Changing an antibody Fv against Kluyveromyces KLLA0E09945p

The starting design was an antibody Fv set against a helical surface of the Kluyveromyces protein KLLA0E09945p.

Target: MSYESDDSSDGEPITHPTQVYQRIYEKEADSHLQERFALEREADAAEKEYLKVADEWKKKPTPNLEQRMNDLSDRCEEINENLNDANESWINSYSVAMYYKDKERRELEEDSD

Starting design: VH: QVQLVQSGAEVKKPGASVKLSCKASGYALIFSIINWVRQAPGQGLEWIGRIAPKNGATSYAQKFQGRATLTADESTSTAYMELSSLRSEDTAVYFCARQREYSNPNYFAYWGQGTLVTVSS VL: DIQMTQSPSSLSASVGDRVTITCRASQSISFYLNWYQQKPGKAPKLLIYAAAILQSGVPSRFSGSGSGTDFTLTISSLQPEDFATYYCQQSNSLPWTFGQGTKVEIK

Predicted structure:
């Protein structure tokens, strides 16, 4: 009798413990991705407002408009930092998910001996 | 809405210089890093360099170091690329592309329409 | 400089086919790999960044995978509008570098 063979395929029910961890971390990664998309929308809105205020400032410079521009610039920098954090969180979660996917493959190959 | 609009086509002789422009609208240039990429006819994409308009910091591919000069003018929301000592192999479409400042990972989500520069004798 | 090598250089496929394009980096670039689509006479369009993240507005039939040195772009069911040239690009370290491109022709 030959050794058992791997016959796992995409779309099958979870049949290996590491699939649970893979799916948990894929779900976590998706959460970070949705946060990143929301932050991109916030950044786009803040940049639009900055342009509007900057155009007004060019027509009639005032200390209030200058302060508003500085505040919006600070907000854009904060959003960009948050974008980077969300992306790093995505990379970390996705990397863990791929580790468990590869671990399942290795363990199935060992069992096929 | 968000656009990078580039200057029109140029025809130049070998040895000349060209200065291309890339005007941003729909977002603030100081929140961007502007990259320049060229494509010779029938060929692939080649990165030239980038500029951070907020502080003027630049980086260039070694091949273009000393020939390319990137500048930006925030008051007009325009980035510029000047390429000197033109040769026939510089014939290409030149694109500008926006990278979000402090983005990690870096990617080019918005591109200008491209400017054809033809260098012929 | 990090060299990016795509394969194949060109391919022909029918509507509905699954298409796979590969990109190999000369040294590890972690997840910092982008995919662009370019149609004749047009600027490149971002499809995927960070190896696997689909850009907003890009159809879900496009997907990316890989890390380190080996990366794949997959089109699950080729559509007529997917006739284009595809480029990978690393953003791990300057200078940014592109693969040589893969032309996809619809039969």

All structures were modeled, and every statement about binding is a prediction drawn from them, not a measurement. Heavy and light chain residues carry the prefixes H: and L:, target residues have none, and numbering is sequential along each chain.

CDR-H1 rested on Y50, while H:K54, H:R98 and H:R100 formed salt bridges with acidic target residues. CDR-H3 also hydrogen-bonded to E40, N80, N84 and N87. The light chain met R36 and a largely hydrophobic patch around L33, W90, I91 and Y94.

1. H:Y107->F gave a predicted gain and became the parent sequence. In CDR-H3, the tyrosine had hydrogen-bonded to E40, whereas phenylalanine, lacking the hydroxyl, only grazed R36 and E40. These contacts do not explain the gain.

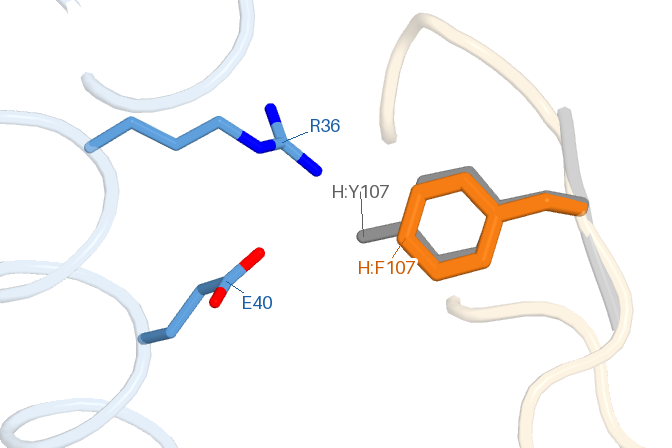
H:Y107->F beside R36 and E40, with the old side chain gray, the new one orange and target residues blue. Dashes in these pictures mark polar contacts in a single prediction; only those that persist from model to model count as bonds in the text.

2. L:Y32->V with L:I53->H brought a large predicted loss, and neither was kept. The CDR-L1 tyrosine had lain against I91, but the shorter valine made no lasting contact. In CDR-L2, histidine still met L33 and W90, though it is more polar than isoleucine. The pose also shifted. Either change could have left the hydrophobic patch less well covered.

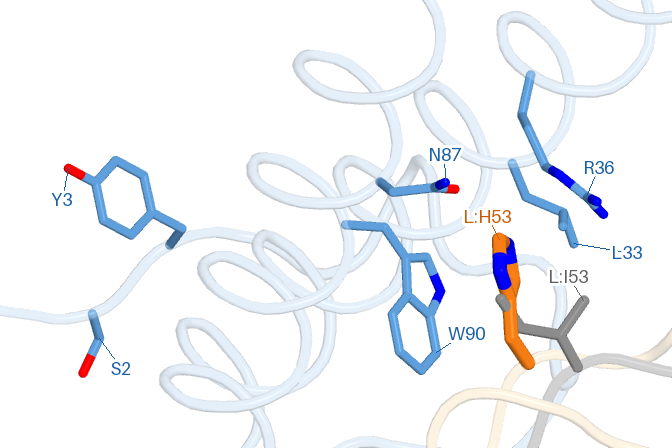
L:I53->H with nearby L33, R36, N87 and W90.

3. With H:Q99->E and L:Y49->D, predicted binding was stronger, and both entered the parent sequence. The framework tyrosine had by now only brushed R36, F37 and E40; aspartate formed a salt bridge with R36, against which H:F107 and L:I53 also settled. Neither residue at H:99 held a steady target contact, so the new charge pair is the likelier cause, although it was not tested alone.

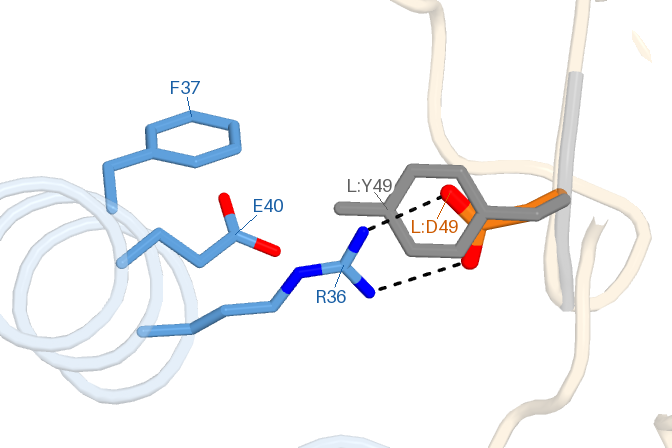
L:Y49->D beside R36, F37 and E40.

4. Pairing H:P105->N with L:F31->Y produced a predicted gain, and both were carried forward. Each position kept its partners: N87 for H:105, and I91, Y94 and S95 for L:31. The neighboring H:N104, however, gained side-chain hydrogen bonds to N87 and the backbone of N84, giving up its own backbone bond to N87. Removing the rigid proline may have let CDR-H3 adjust, but the two changes cannot be separated.

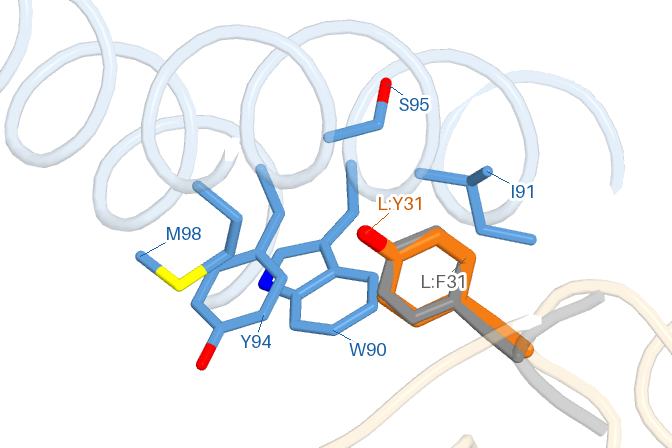
L:F31->Y among W90, I91, Y94, S95 and M98.

5. H:N104->A weakened predicted binding and was discarded. Alanine touched N87 but lost the asparagine's hydrogen bonds to N84 and N87, and backbone bonds from H:S75 to K58 and H:E101 to N80 also disappeared. An amide can both donate and accept hydrogen bonds, which probably suits this asparagine-rich stretch of helix.

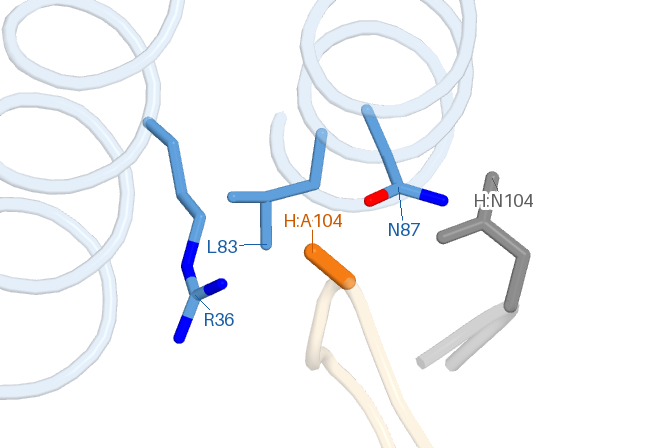
H:N104->A near R36, L83 and N87, with the old binder laid onto the new pose.

6. The variant with H:Y102->F and H:N104->V showed a predicted loss, so the parent sequence stood. Phenylalanine leaned on N80, without the tyrosine's backbone bond to N84. Valine nestled against R36, L83 and N87 but made none of the asparagine's hydrogen bonds. Nonpolar contact seemed a poor substitute for that polar network.

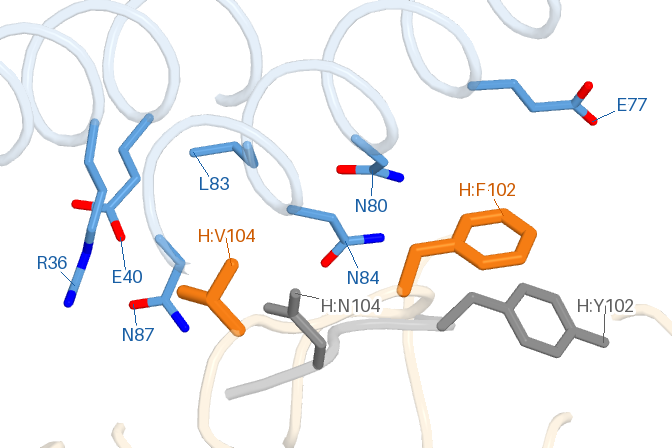
H:Y102->F and H:N104->V near R36, N80, L83, N84 and N87, with the old binder overlaid on the new pose.

7. H:K54->R left predicted binding about the same and was not adopted. This CDR-H2 position exchanged a salt bridge with E77 for a hydrogen bond to S73. Both side chains are long and positive, and one polar contact may have offset the other.

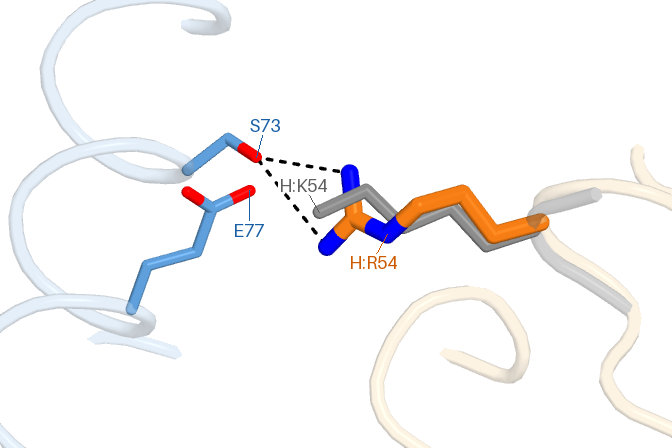
H:K54->R beside S73 and E77.

8. A predicted loss followed H:N104->D with L:D49->E, and both were dropped. Aspartate at H:104 retained its backbone bond and packing with N84 but lost the side-chain hydrogen bonds, plausibly because it has no amide donor. The longer glutamate preserved the salt bridge to R36, although L:I53 lost touch with that arginine. Either change may have contributed.

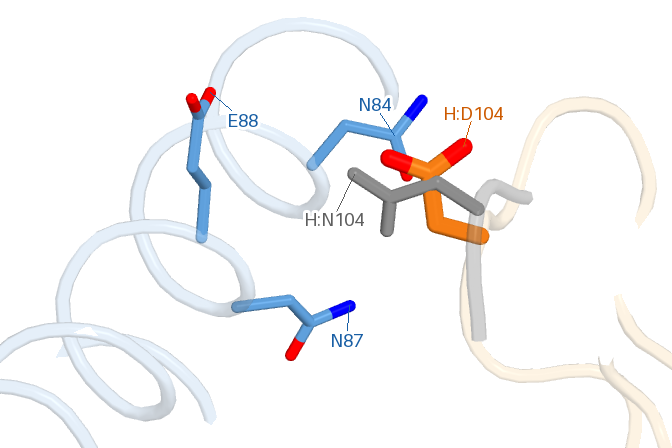
H:N104->D with N84, N87 and E88.

9. After H:Y27->R and H:I30->L in CDR-H1, predicted binding was essentially unchanged, and the parent sequence was retained. Tyrosine had only skimmed E47 and L51, while arginine formed salt bridges with D44 and E47. Leucine rested on Y50 as isoleucine had. The added charge perhaps offered little because H:R98 and H:R100 already engaged those acids.

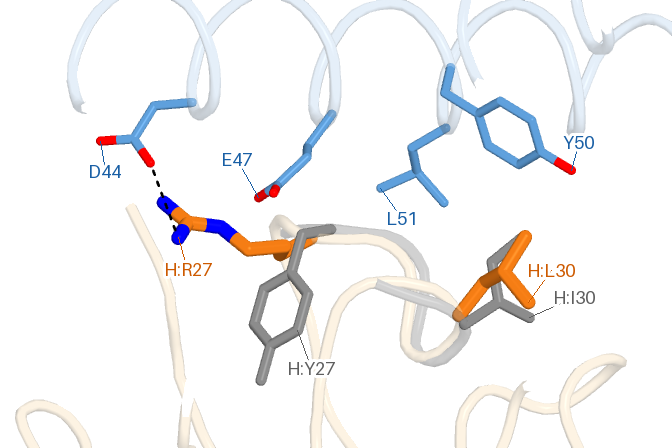
H:Y27->R and H:I30->L near D44, E47, Y50 and L51.

10. H:F31->K with H:E101->H made predicted binding far weaker, and the variant was set aside. The CDR-H1 phenylalanine had fitted against E47, Y50, S73 and C76, whereas lysine found no stable partner. Histidine scarcely reached N80, losing the backbone bond there, and H:R100 lost its salt bridge to E47. Removing the aromatic ring was probably costly, though its share is unknown.

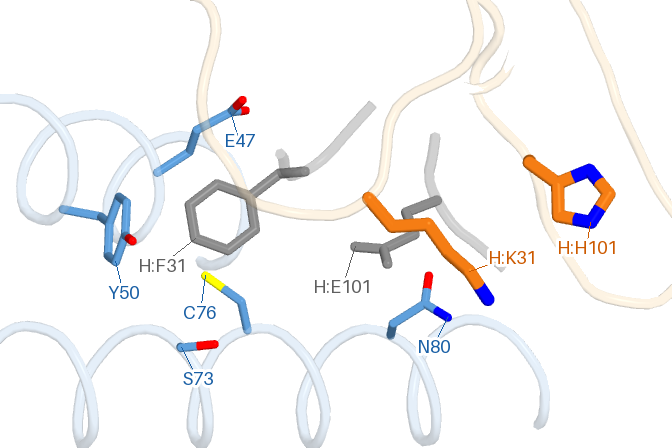
H:F31->K and H:E101->H with E47, Y50, S73, C76 and N80.

11. Combining H:R100->G with H:N105->P led to a predicted loss, leaving the parent sequence in place. Glycine gave up the salt bridges to D44 and E47, and H:E101 now lay near the like-charged E47. Proline made only glancing contact with N87, and H:N104 lost the side-chain bonds gained in variant 4. Both charge repulsion and loop geometry could have mattered.

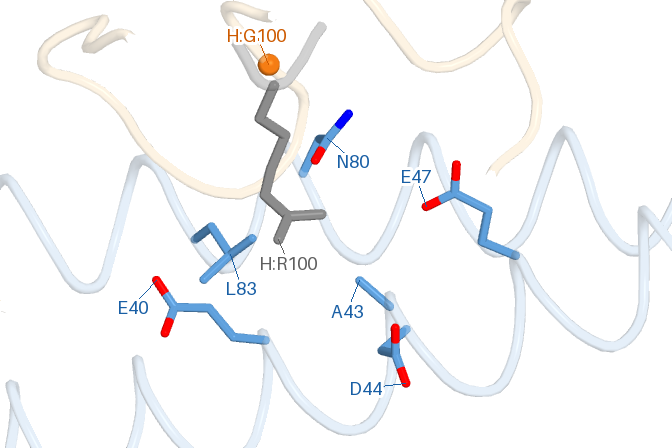
H:R100->G near E40, A43, D44 and E47.

12. For H:F31->T with L:Y31->F, predicted binding was weaker, and neither change stayed. Threonine hydrogen-bonded to E47 and touched C76 but no longer reached Y50 or S73. The light chain phenylalanine kept the tyrosine's partners. The smaller side chain at H:31 offers a likely explanation, although the missing hydroxyl at L:31 may also have counted.

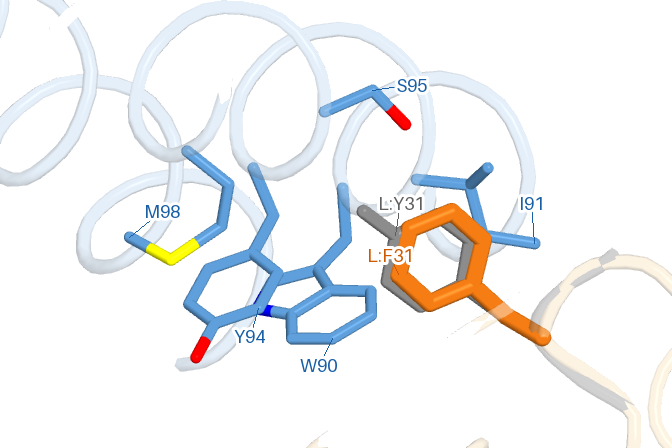
L:Y31->F beside I91, Y94 and S95.

13. H:A28->L, again with L:Y31->F, gave a predicted loss and was not retained. Leucine added L51 to alanine's contact with Y50, and phenylalanine added W90, but the backbone bond from H:S75 to K58 vanished. More hydrophobic contact thus did not ensure a gain. The change shared with variant 12 suggests a preference for tyrosine at L:31, without proving it.

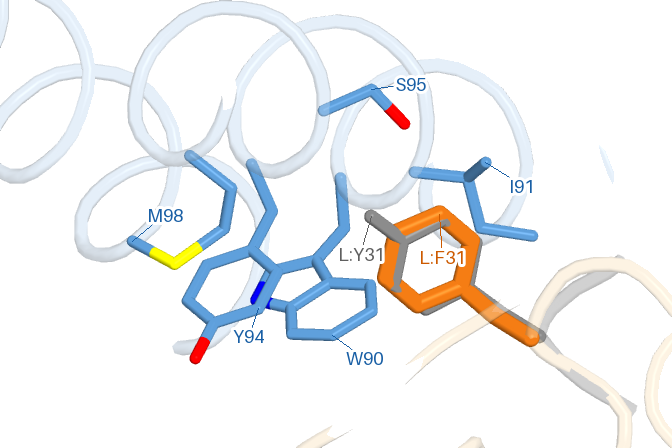
L:Y31->F with W90, I91, Y94, S95 and M98.

14. H:Y102->Q with H:F107->Y made no appreciable difference to predicted binding, and the parent sequence remained. Glutamine kept the backbone bond to N84, which needs no aromatic ring, and the restored tyrosine hydrogen-bonded to R36 and E40, which phenylalanine had only grazed. Given variant 1, opposing effects may have cancelled.

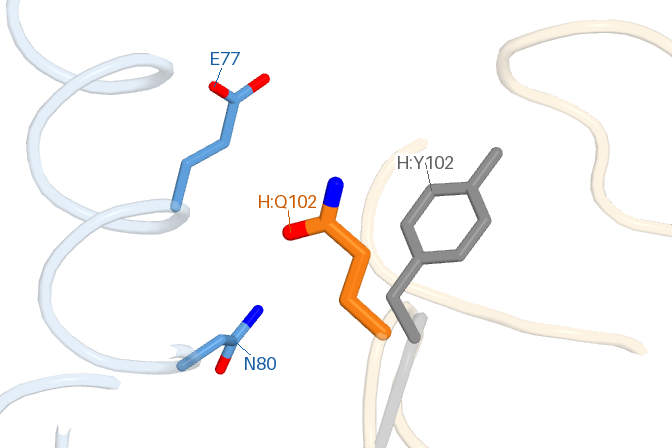
H:Y102->Q near E77 and N80.

The best design was variant 4, a large predicted gain over the start, with a confidently modeled interface. It carried H:Q99->E, H:P105->N, H:Y107->F, L:F31->Y and L:Y49->D.

Final design: VH: QVQLVQSGAEVKKPGASVKLSCKASGYALIFSIINWVRQAPGQGLEWIGRIAPKNGATSYAQKFQGRATLTADESTSTAYMELSSLRSEDTAVYFCAREREYSNNNFFAYWGQGTLVTVSS VL: DIQMTQSPSSLSASVGDRVTITCRASQSISYYLNWYQQKPGKAPKLLIDAAAILQSGVPSRFSGSGSGTDFTLTISSLQPEDFATYYCQQSNSLPWTFGQGTKVEIK

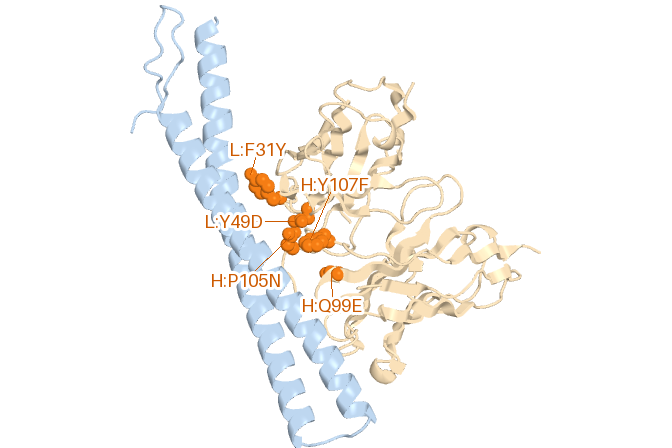
The final complex, with the target pale blue, the binder pale orange and side chains that differ from the start as orange spheres.

Overall, the predictions favored matching each patch of the target: aromatic H:F31 against Y50 and C76, positive H:R98 and H:R100 at the D44 and E47 patch, and a short acid at L:49 opposite R36. They favored an amide at H:104 for N84 and N87, with asparagine rather than proline beside it, and phenylalanine at H:107. Over the hydrophobic patch, they favored tyrosines at L:31 and L:32 and aliphatic L:I53. Of these preferences, only those at H:104 and H:107 were supported by single changes.

The predictions argued against shrinking the aromatic contacts, removing the charge at H:100 or replacing the H:104 amide. Extra salt bridges to acids that were already paired brought no evident benefit.